# Reading an Antibody Interface on a HicA-Family Toxin

How does an antibody hold a surface that changes character every few residues? This site sets positive and negative charges beside small greasy patches, with glycines that offer little except their backbone. A binder must match charge, fill the greasy spots and reach the backbone all at once.

The target is an addiction module toxin of the HicA family, from Caldithrix sp. RBG_13_44_9. Such toxins are typically paired with an antitoxin that neutralizes them. The binder is an antibody Fv, with one heavy and one light variable domain. All structures and rankings here come from computation, not from laboratory measurement.

Target sequence: MSGRATIDLKVVRKKLRKLGFEEFKGAKHEKWKHPDGRIVMLSRGNQDVGPTLLKSICSQAIIDVHTFLKT

Starting heavy and light chains: VH: EVQLVESGGGLVKPGGSLRLSCAASGFTFSDSHMSWVRQTPEKRLEWVATILSGTNRRYFPDSVQGRFTISRDNAKNSLYLQMNSLRAEDTAVYYCARLRSLEHAYVMDSWGQGTTVTVSS VL: DIVMTQTPLSLSVTPGQPASISCKSSQSLLLSNGENYLNWYLQKPGQSPQLLIYLASNRFSGVPDRFSGSGSGTDFTLKISRVEAEDVGVYYCLQTRQLPKTFGGGTKVEIK

Folding the sequences together gives this model.
């Protein structure tokens, strides 16, 4: 295990839902859509979200990492 | 304090073009989603366009899709609306608005004073 | 498109009396996160719209507590507990549950 903190993917999904994203059914990849048009794509097979993936998720959600983590 | 100042409105004939500008100050423009909203002579409000920060994805209602283009210049803190193939029903006061994250949504919390576009023969 | 219907079209209120404005949507504005994506705006005479309420019931910063929003799903209400002269203008609801974003037709509030 790396020396960096990771976040369970279940926790990331819960935060995305709190932020107003909903999973888009029928998509080939795990896709989360917000009513305002924002889209977050999650990698298949990942169960832990490290710092690099977390930054990517926050960039797609257009939210700073600190605010995302406090959600 | 947030300031949004629209300009570029005027009288134009049907089929013509016009470019609106919105000068922004008092916030980090490059981090903000921005929208255009118009108010018809009948005082109805209509959402016209949104451009997201970061990705610069653009969204329009069907009524202007393909005729209007929204863009931004983050170095100049400026938002633009290019309007082509103008029609009489595009006559309105055009507002730019900043979207701010409030709880679980981006909300138009600051609006400019508007610029008037009149499309008439 | 989600159609937003406001009633009444206009409202004449004695100062100090309550006012109530209805906004109904053709589809539910409730998202899976438990929030209703409905905002309220006031446009005072000669001014641009200003935000009053976001997510159905949250007062925006600086908005007096005589303004309150309520409702869920398709039925929403804005209440002014005691109307003051500065409250005159046109009130609009806006749904942001889905694109295109759509406004209600407005409710004009005036003092009699």
């Amino acid at each position: 295990m790396s020396g960096r903190a990771t976040i369970d993917l279940k926790v990331v999904r819960k935060k995305l839902r709190k932020l107003g994203f909903e999973e888009f059914k029928g998509a080939k990849h795990e896709k989360w859509k917000h009513p305002d048009g924002r889209i977050v794509m999650l990698s298949r097979g990942n169960q832990d979200v490290g710092p690099t993936l977390l930054k990517s998720i926050c960039s797609q959600a257009i939210i700073d990492v600190h605010t995302f983590l406090k959600t | 304090e947030v300031q949004l100042v629209e300009s570029g409105g005027g009288l134009v004939k049907p089929g013509g073009s016009l470019r609106l500008s919105c000068a922004a100050s008092g916030f980090t423009f490059s981090d903000s989603h921005m929208s255009w909203v118009r108010q018809t002579p009948e005082k109805r409000l209509e959402w016209v366009a949104t451009i997201l920060s970061g990705t610069n994805r653009r969204y329009f209602p069907d009524s202007v899709q393909g005729r209007f283009t929204i863009s931004r210049d983050n170095a100049k803190n400026s938002l633009y609306l290019q309007m082509n193939s103008l029609r009489a029903e595009d006559t309105a006061v055009y507002y730019c608005a900043r979207l701010r994250s409030l709880e679980h949504a981006y909300v138009m919390d600051s609006w400019g004073q508007g610029t008037t576009v009149t499309v008439s023969s | 498109d989600i159609v937003m219907t406001q009633t009444p079209l206009s409202l004449s209120v004695t100062p100090g009396q309550p006012a109530s404005i209805s906004c109904k949507s053709s589809q539910s504005l409730l998202l899976s996160n438990g929030e209703n994506y409905l905002n309220w705006y006031l446009q005072k005479p000669g001014q641009s719209p200003q935000l009053l309420i976001y997510l159905a019931s949250n007062r925006f910063s600086g908005v007096p507590d005589r303004f309150s929003g309520s409702g869920s799903g398709t039925d929403f209400t804005l209440k002014i507990s005691r109307v003051e002269a500065e409250d005159v203008g046109v009130y609009y609801c806006l749904q942001t549950r889905q694109l295109p974003k759509t406004f209600g037709g407005g409710t004009k509030v005036e003092i009699k």

Residues are numbered sequentially along each chain, not by an antibody scheme. On the target, R17, K18, H34 and R38 lie near E22 and D36, while L19, P35, I39 and I62 supply greasy surface. Each variant below is compared with the parent sequence, meaning the best design so far.

## 1. Heavy 57 and light 33

What happens with heavy R to G at position 57 (CDR-H2) and light N to A at position 33 (CDR-L1)? The variant ranks far worse by the model, so the parent sequence stays. In the parent, light N33 hydrogen-bonds to the backbone of target K18 and rests against it, while heavy R57 only grazes G37 and I39. The variant gives no reliable pose, so its contacts are unknown. Alanine cannot make a side-chain hydrogen bond, which may contribute, but the pair was tested together.

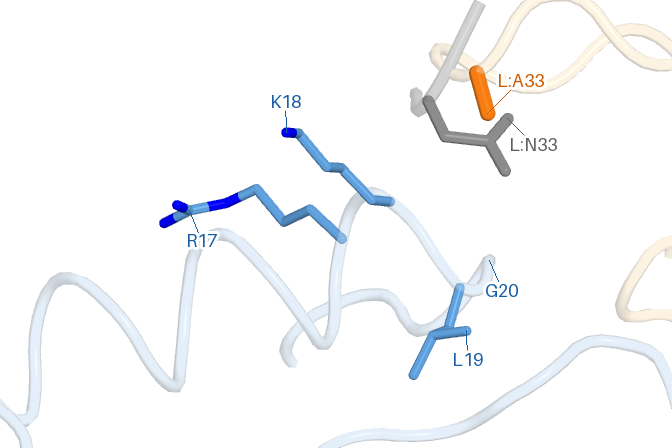
Light N33A, with the old side chain in gray, the new one in orange and target residues R17, K18, L19 and G20 in blue. Here and below, any dashes link polar atoms that lie close in one sampled model; some don't hold up in repeat predictions, and the text doesn't count them.

## 2. Heavy 102 and light 97

Now take heavy L to V at position 102 (CDR-H3) with light R to Y at position 97 (CDR-L3). How does the pair fare? It is predicted to weaken binding by a large margin, and neither substitution is kept. Light R97 forms a salt bridge with target E22, whereas heavy L102 has no steady contact with the target. Tyrosine carries no positive charge to offer E22, a likely part of the loss, though the variant's own pose is too uncertain to read.

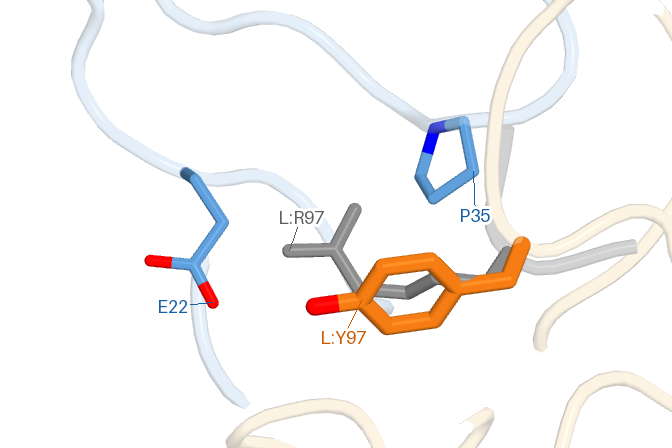
Light R97Y near target residues E22 and P35.

## 3. Light 37 and light 97

Can light Y to T at position 37 (CDR-L1) work alongside light R to M at position 97? The model makes this variant much less likely to bind, and the parent sequence carries on. Light Y37 has only slight contact with target L19, G20 and H34, while R97 holds its salt bridge with E22. Methionine is uncharged, so it probably cannot replace that bridge. No dependable pose shows what the new side chains do.

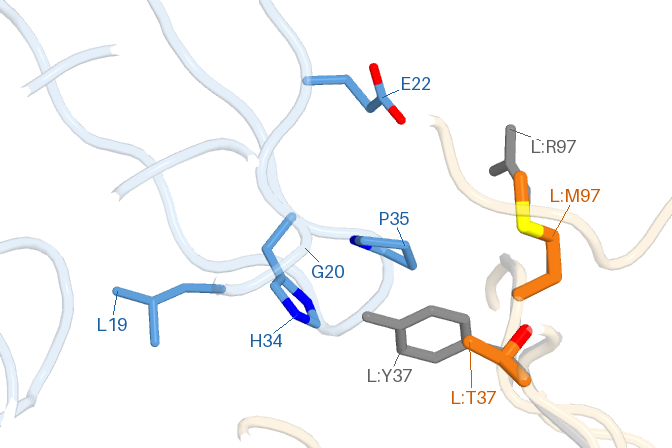
Light R97M and light Y37T, with target residues L19, G20, E22, H34 and P35.

## 4. Heavy 52 and light 32

Consider heavy L to I at position 52 (CDR-H2) and light S to Y at position 32 (CDR-L1). Is the result stronger or weaker? The modelled interaction gets weaker, and the parent sequence is retained. Heavy L52 sits against target R38 and I62. Light S32 is small and bonds to E22 through both its side chain and its backbone. Tyrosine is far bulkier and may not fit so snugly there, but the model offers no trustworthy pose to confirm it.

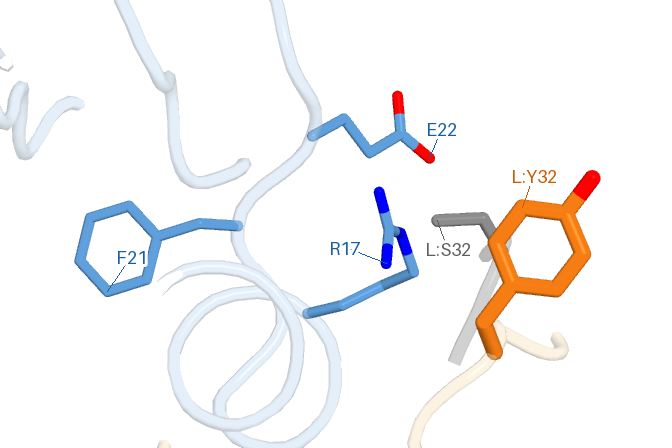
Light S32Y near target residues R17, F21 and E22.

## 5. Heavy 59 and light 33

What if both sites turn greasy, with heavy Y to I at position 59 (CDR-H2) and light N to L at position 33? This variant ranks worse by the model and is not carried forward. Each parent side chain hydrogen-bonds to target backbone: heavy Y59 to G37, light N33 to K18. Isoleucine and leucine cannot form such side-chain bonds, which plausibly costs affinity in the model. The share due to each is unresolved, and the variant's contacts cannot be placed with confidence.

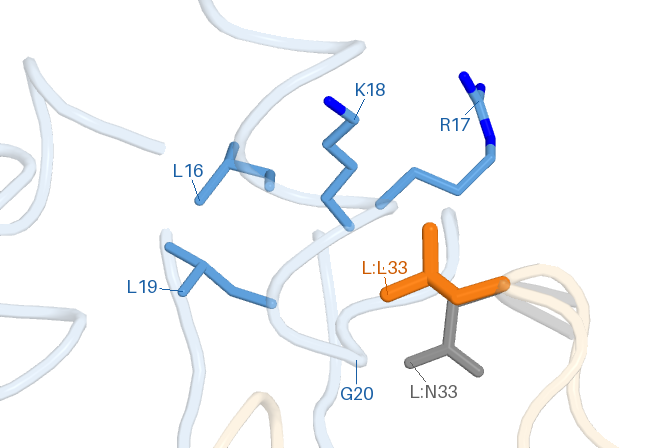
Light N33L laid onto the earlier design's pose, with target residues L16, R17, K18, L19 and G20.

## 6. Heavy 106 and light 33

Try heavy Y to I at position 106 (CDR-H3) with light N to S at position 33. Does the smaller pair hold on? It is predicted to destabilize the complex, so the parent sequence remains. Heavy Y106 lies against target R38 and hydrogen-bonds to the backbone of I62; light N33 engages K18. Isoleucine has neither an aromatic ring nor a hydroxyl, a probable handicap. Serine is polar but shorter than asparagine, and its effect cannot be separated here.

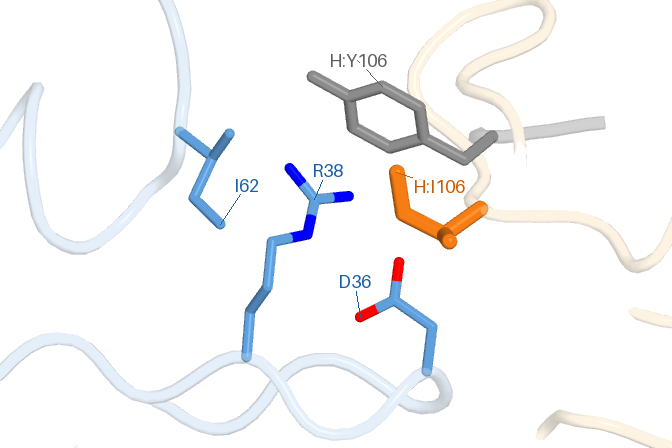
Heavy Y106I near target residues D36, R38 and I62.

## 7. Heavy 33 and heavy 105

Where do heavy H to F at position 33 (CDR-H1) and heavy A to G at position 105 (CDR-H3) lead? The variant is predicted to strengthen binding by a large margin, and both substitutions enter the parent sequence. H33 touches only target I62; F33 reaches both I62 and R38. G105 gains light contact with H34, D36 and R38, where A105 had none that was steady. Heavy H104 gives up its contact with L19. Phenylalanine's larger greasy ring probably suits I62, but the glycine may share the credit.

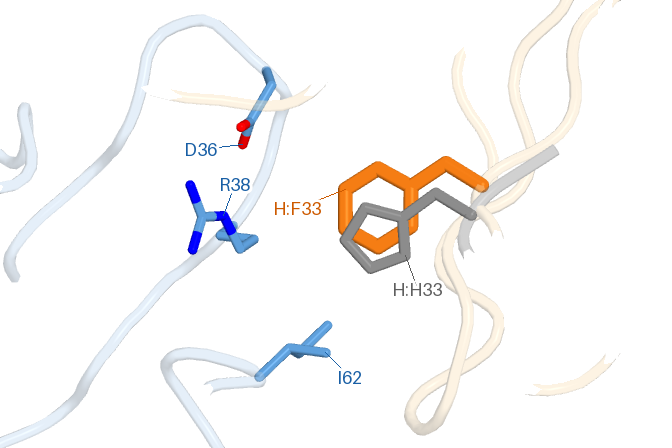
Heavy H33F near target residues D36, R38 and I62.

## 8. Heavy 57 and light 99

Next come heavy R to K at position 57 and light L to F at position 99 (CDR-L3). Do they help the new parent? The model ranks the variant better, and both are carried forward. K57 keeps the contact with target I39 that R57 already had. Light L99 merely brushes P35, while F99 settles against D36 and G37, and light Y37 now rests on P35. The larger aromatic side chain offers more surface, a reasonable explanation, though the test does not isolate it.

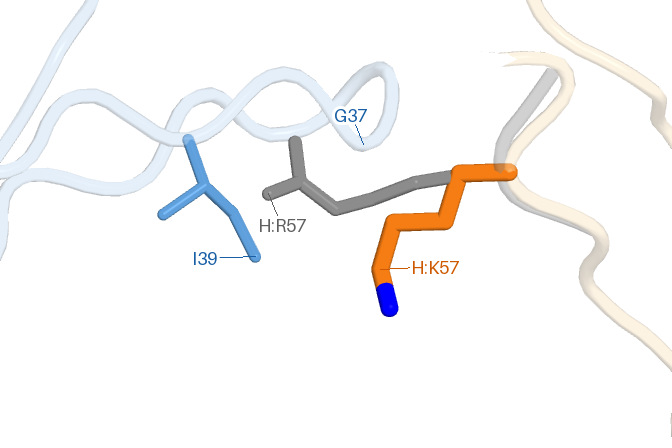
Heavy R57K near target residues G37 and I39.

## 9. Light 31 and light 37

How does CDR-L1 take light L to V at position 31 together with light Y to R at position 37? Badly, by the model: the variant ranks far worse, and the parent sequence is unchanged. L31 covers target G20, E22 and P35, and Y37 leans on P35. Arginine swaps an aromatic ring for a charge beside a greasy proline, which may be unfavorable. With no firm pose, the valine's part stays unknown.

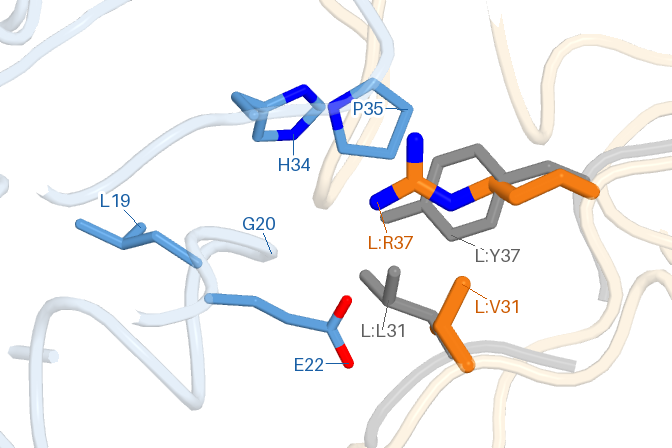
Light Y37R and light L31V laid onto the earlier design's pose, with target residues L19, G20, E22, H34 and P35.

## 10. Heavy 33 and heavy 52

Suppose heavy F to Y at position 33 joins heavy L to A at position 52. What does one added hydroxyl and one trimmed side chain do? The modelled interaction gets much weaker, and neither is kept. F33 contacts target R38 and I62, while L52 contacts G37 and R38. Alanine is much smaller than leucine and probably leaves part of that surface uncovered. Whether tyrosine is tolerated at 33 remains open, since the pose is unreliable.

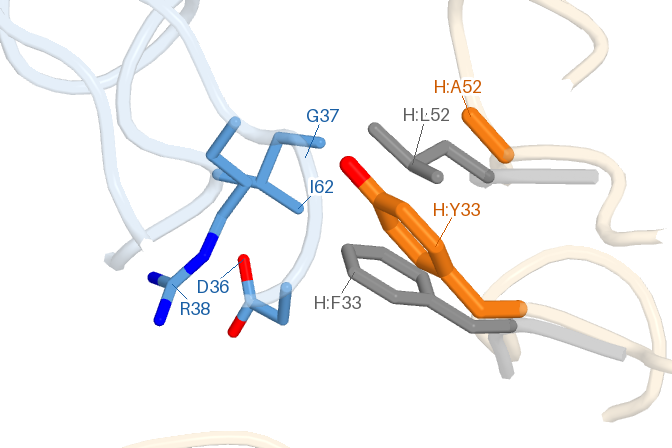
Heavy F33Y and heavy L52A laid onto the earlier design's pose, with target residues D36, G37, R38 and I62.

## 11. Heavy 33 and light 33

Could a negative charge help near target K18? This variant pairs light N to E at position 33 with heavy F to N at position 33. It is far less likely to bind, by the model, and the parent sequence stands. Light N33 rests on K18, and heavy F33 on R38 and I62. Polar asparagine is a poor stand-in for phenylalanine against greasy I62, which may outweigh any attraction between glutamate and lysine. No settled pose tests that idea.

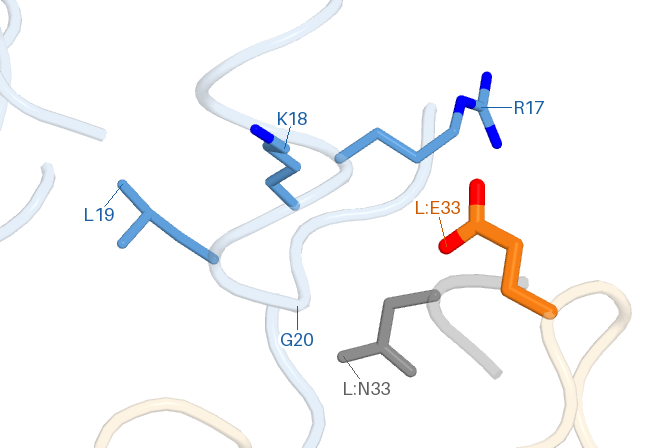
Light N33E laid onto the earlier design's pose, with target residues R17, K18, L19 and G20.

## 12. Heavy 59 and light 31

What follows from heavy Y to K at position 59 with light L to F at position 31? Binding is predicted to weaken greatly, so both are dropped. K59 keeps only slight contact with target G37, without Y59's hydrogen bond. F31 holds G20, E22 and P35 and adds F21. Elsewhere, light S32 loses its bonds to E22, and heavy H104 loses its bond to the backbone of K18, while heavy Y106 gains contact with D36. The extra surface under F31 apparently does not repay those losses.

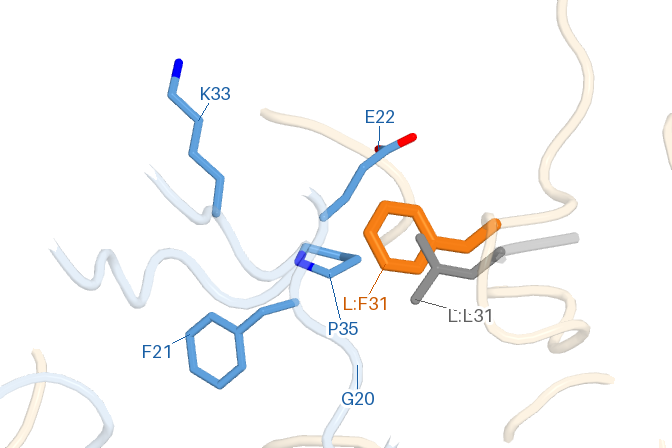
Light L31F near target residues G20, F21, E22, K33 and P35.

## 13. Heavy 105 and light 96

Can CDR-H3 accept heavy G to P at position 105, with light T to V at position 96 (CDR-L3)? The variant ranks worse by the model, and the parent sequence holds. P105 presses on target H34, and V96 grazes P35 just as T96 does. But heavy H104 loses its bonds to K18 and H34, and the backbone of heavy Y106 loses its bond to D36, though Y106 gains contact with D36. Proline is more rigid than glycine, which may disturb the neighboring residues.

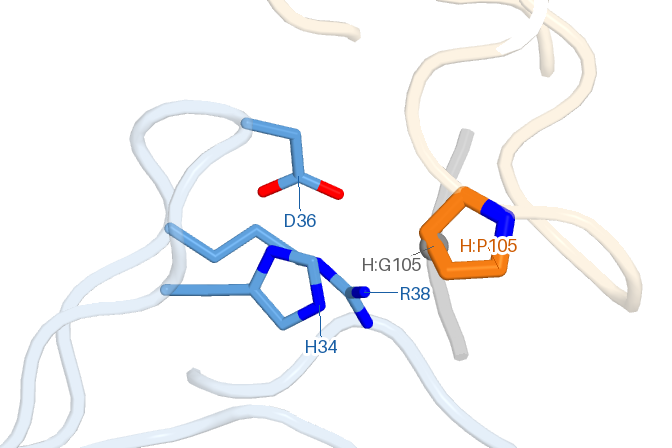
Heavy G105P near target residues H34, D36 and R38.

## 14. Heavy 59 and light 31

If lysine is swapped for arginine, so that heavy Y to R at position 59 accompanies light L to F at position 31, does the answer change? The complex is again predicted to be strongly destabilized, and the parent sequence continues. R59 does keep the hydrogen bond to the backbone of target G37, but not the tyrosine's broader contact. F31 again adds F21. Heavy L52 loses G37, K57 loses I39, and H104 loses its K18 bond. One retained hydrogen bond seems not to be enough.

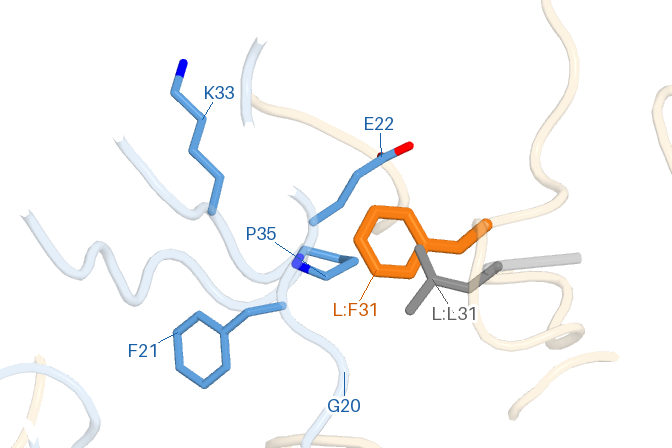
Light L31F, paired here with heavy Y59R, near target residues G20, F21, E22, K33 and P35.

## 15. Heavy 59 and light 31

And with smaller side chains, heavy Y to V at position 59 and light L to S at position 31? The variant ranks worse, by the model, and is set aside. V59 has no steady contact with the target. S31 hydrogen-bonds to E22 but gives up the leucine's cover over G20 and P35. Heavy K57 turns from I39 to a hydrogen bond with the backbone of G37. Less greasy surface probably matters, though these changes cannot be weighed separately.

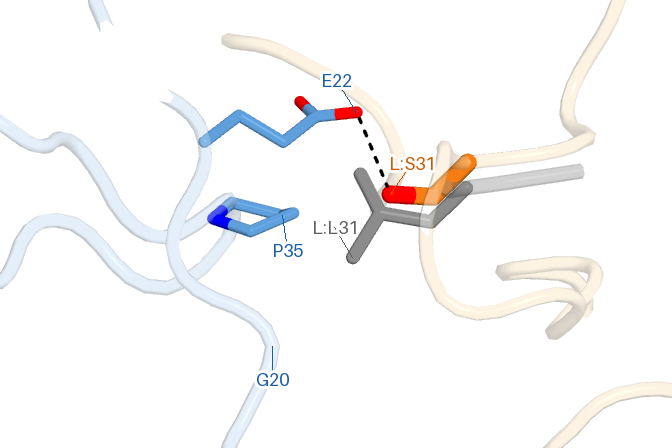
Light L31S near target residues G20, E22 and P35.

## 16. Heavy 57 and heavy 58

Does it matter which positive residue sits where, with heavy K to R at position 57 and heavy R to K at position 58 (both CDR-H2)? Hardly: predicted binding is about the same, and the parent sequence is kept. R57 rests on target I39 as K57 does, and position 58 has no steady contact either way. Charge is conserved at both sites, which fits the flat result.

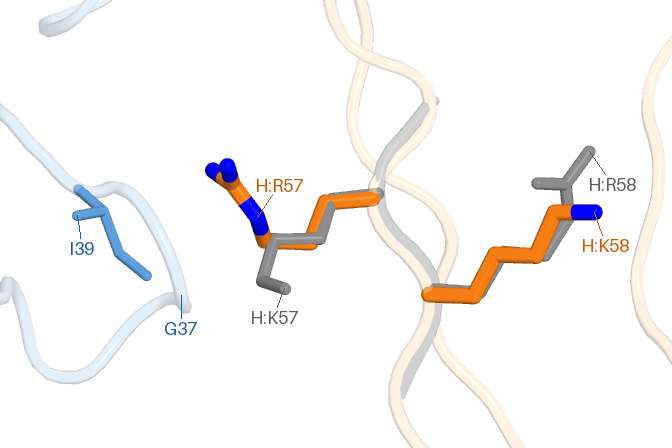
Heavy K57R and heavy R58K near target residues G37 and I39.

## 17. Heavy 33 and light 33

Would light N to T at position 33 do better than glutamate beside the same heavy F to N at position 33? The model still ranks the variant far worse, and nothing is carried forward. The parent's contacts at stake are light N33 on target K18 and heavy F33 on R38 and I62. Heavy asparagine again lacks the greasy ring, the likelier shared weakness. The pose is too uncertain to say what threonine does.

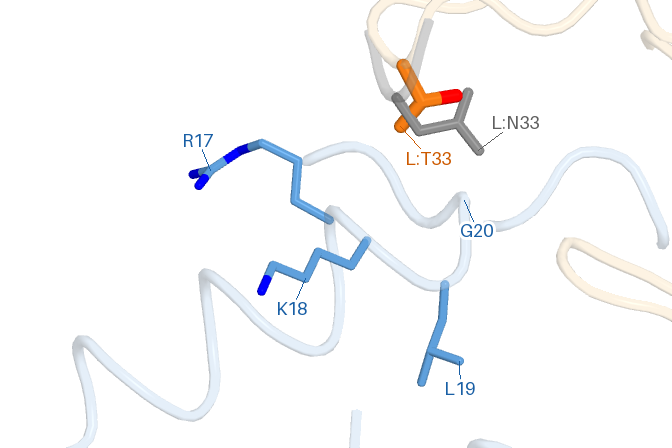
Light N33T near target residues R17, K18, L19 and G20.

## 18. Light 96 and light 99

Finally, can the aromatic ring move along CDR-L3, with light T to F at position 96 and light F to L at position 99? This variant is predicted to weaken binding greatly, and the parent sequence is retained. L99 falls back to a faint touch on target P35, losing D36 and G37, while F96 gains nothing beyond the slight P35 contact T96 had. Heavy L52 loses G37 and R38, and K57 loses I39. Leucine's smaller surface at 99 is a plausible cause.

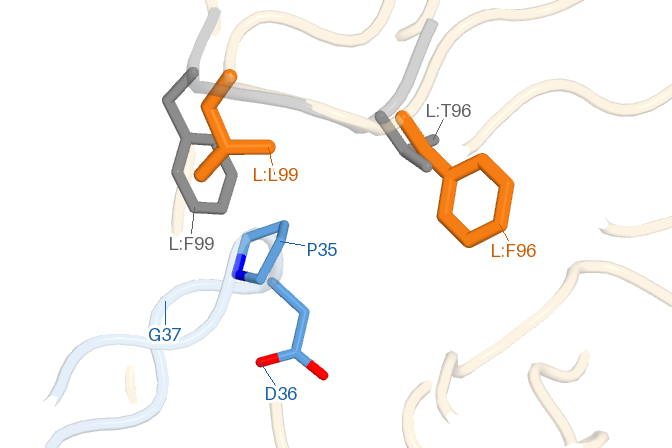
Light F99L and light T96F near target residues P35, D36 and G37.

## What this target wants from a binder

The overall best is the variant from section 8, predicted to bind far better than the starting design. It carries heavy H33F, R57K and A105G, and light L99F.

Final heavy and light chains: VH: EVQLVESGGGLVKPGGSLRLSCAASGFTFSDSFMSWVRQTPEKRLEWVATILSGTNKRYFPDSVQGRFTISRDNAKNSLYLQMNSLRAEDTAVYYCARLRSLEHGYVMDSWGQGTTVTVSS VL: DIVMTQTPLSLSVTPGQPASISCKSSQSLLLSNGENYLNWYLQKPGQSPQLLIYLASNRFSGVPDRFSGSGSGTDFTLKISRVEAEDVGVYYCLQTRQFPKTFGGGTKVEIK

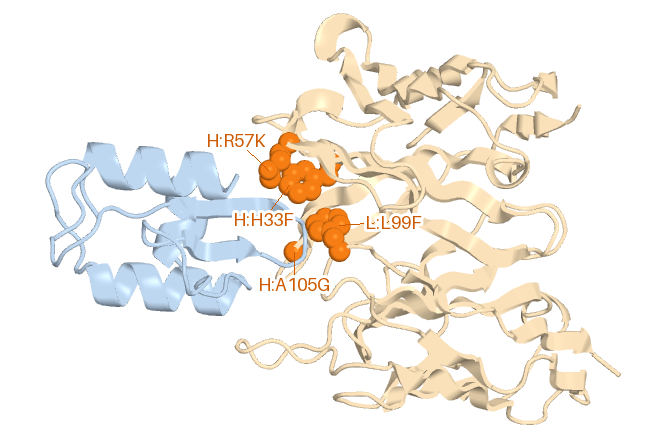
The whole final complex, with the target in pale blue, the binder in pale orange and the side chains that differ from the start as orange spheres.

Nearly every test changed two residues, so these lessons are what the predictions favor, not proof for single positions.

On the heavy chain, they favor a large greasy aromatic at 33, over target I62 and R38; asparagine appears only in variants that lose badly. Leucine suits 52, and tyrosine suits 59, where it combines a hydrogen bond to the G37 backbone with broad contact. Isoleucine, lysine, arginine and valine at 59 all sit in losing pairs. Tyrosine at 106 is also favored. Position 57 accepts lysine or arginine, and glycine is preferable to proline at 105.

On the light chain, asparagine at 33 outlasts alanine, leucine, serine, glutamate and threonine beside K18, although the contacts do not fully explain why. Leucine at 31 covers G20, E22 and P35; valine, phenylalanine and serine all come in weaker variants. Small serine at 32 and positive arginine at 97 serve E22, while aromatics at 37 and 99 serve P35 and the D36–G37 stretch.

What should be avoided? Losing the positive charge facing E22, trimming the greasy contacts, and trusting added contact alone: phenylalanine at light 31 touches more of the target, yet both variants carrying it rank far worse.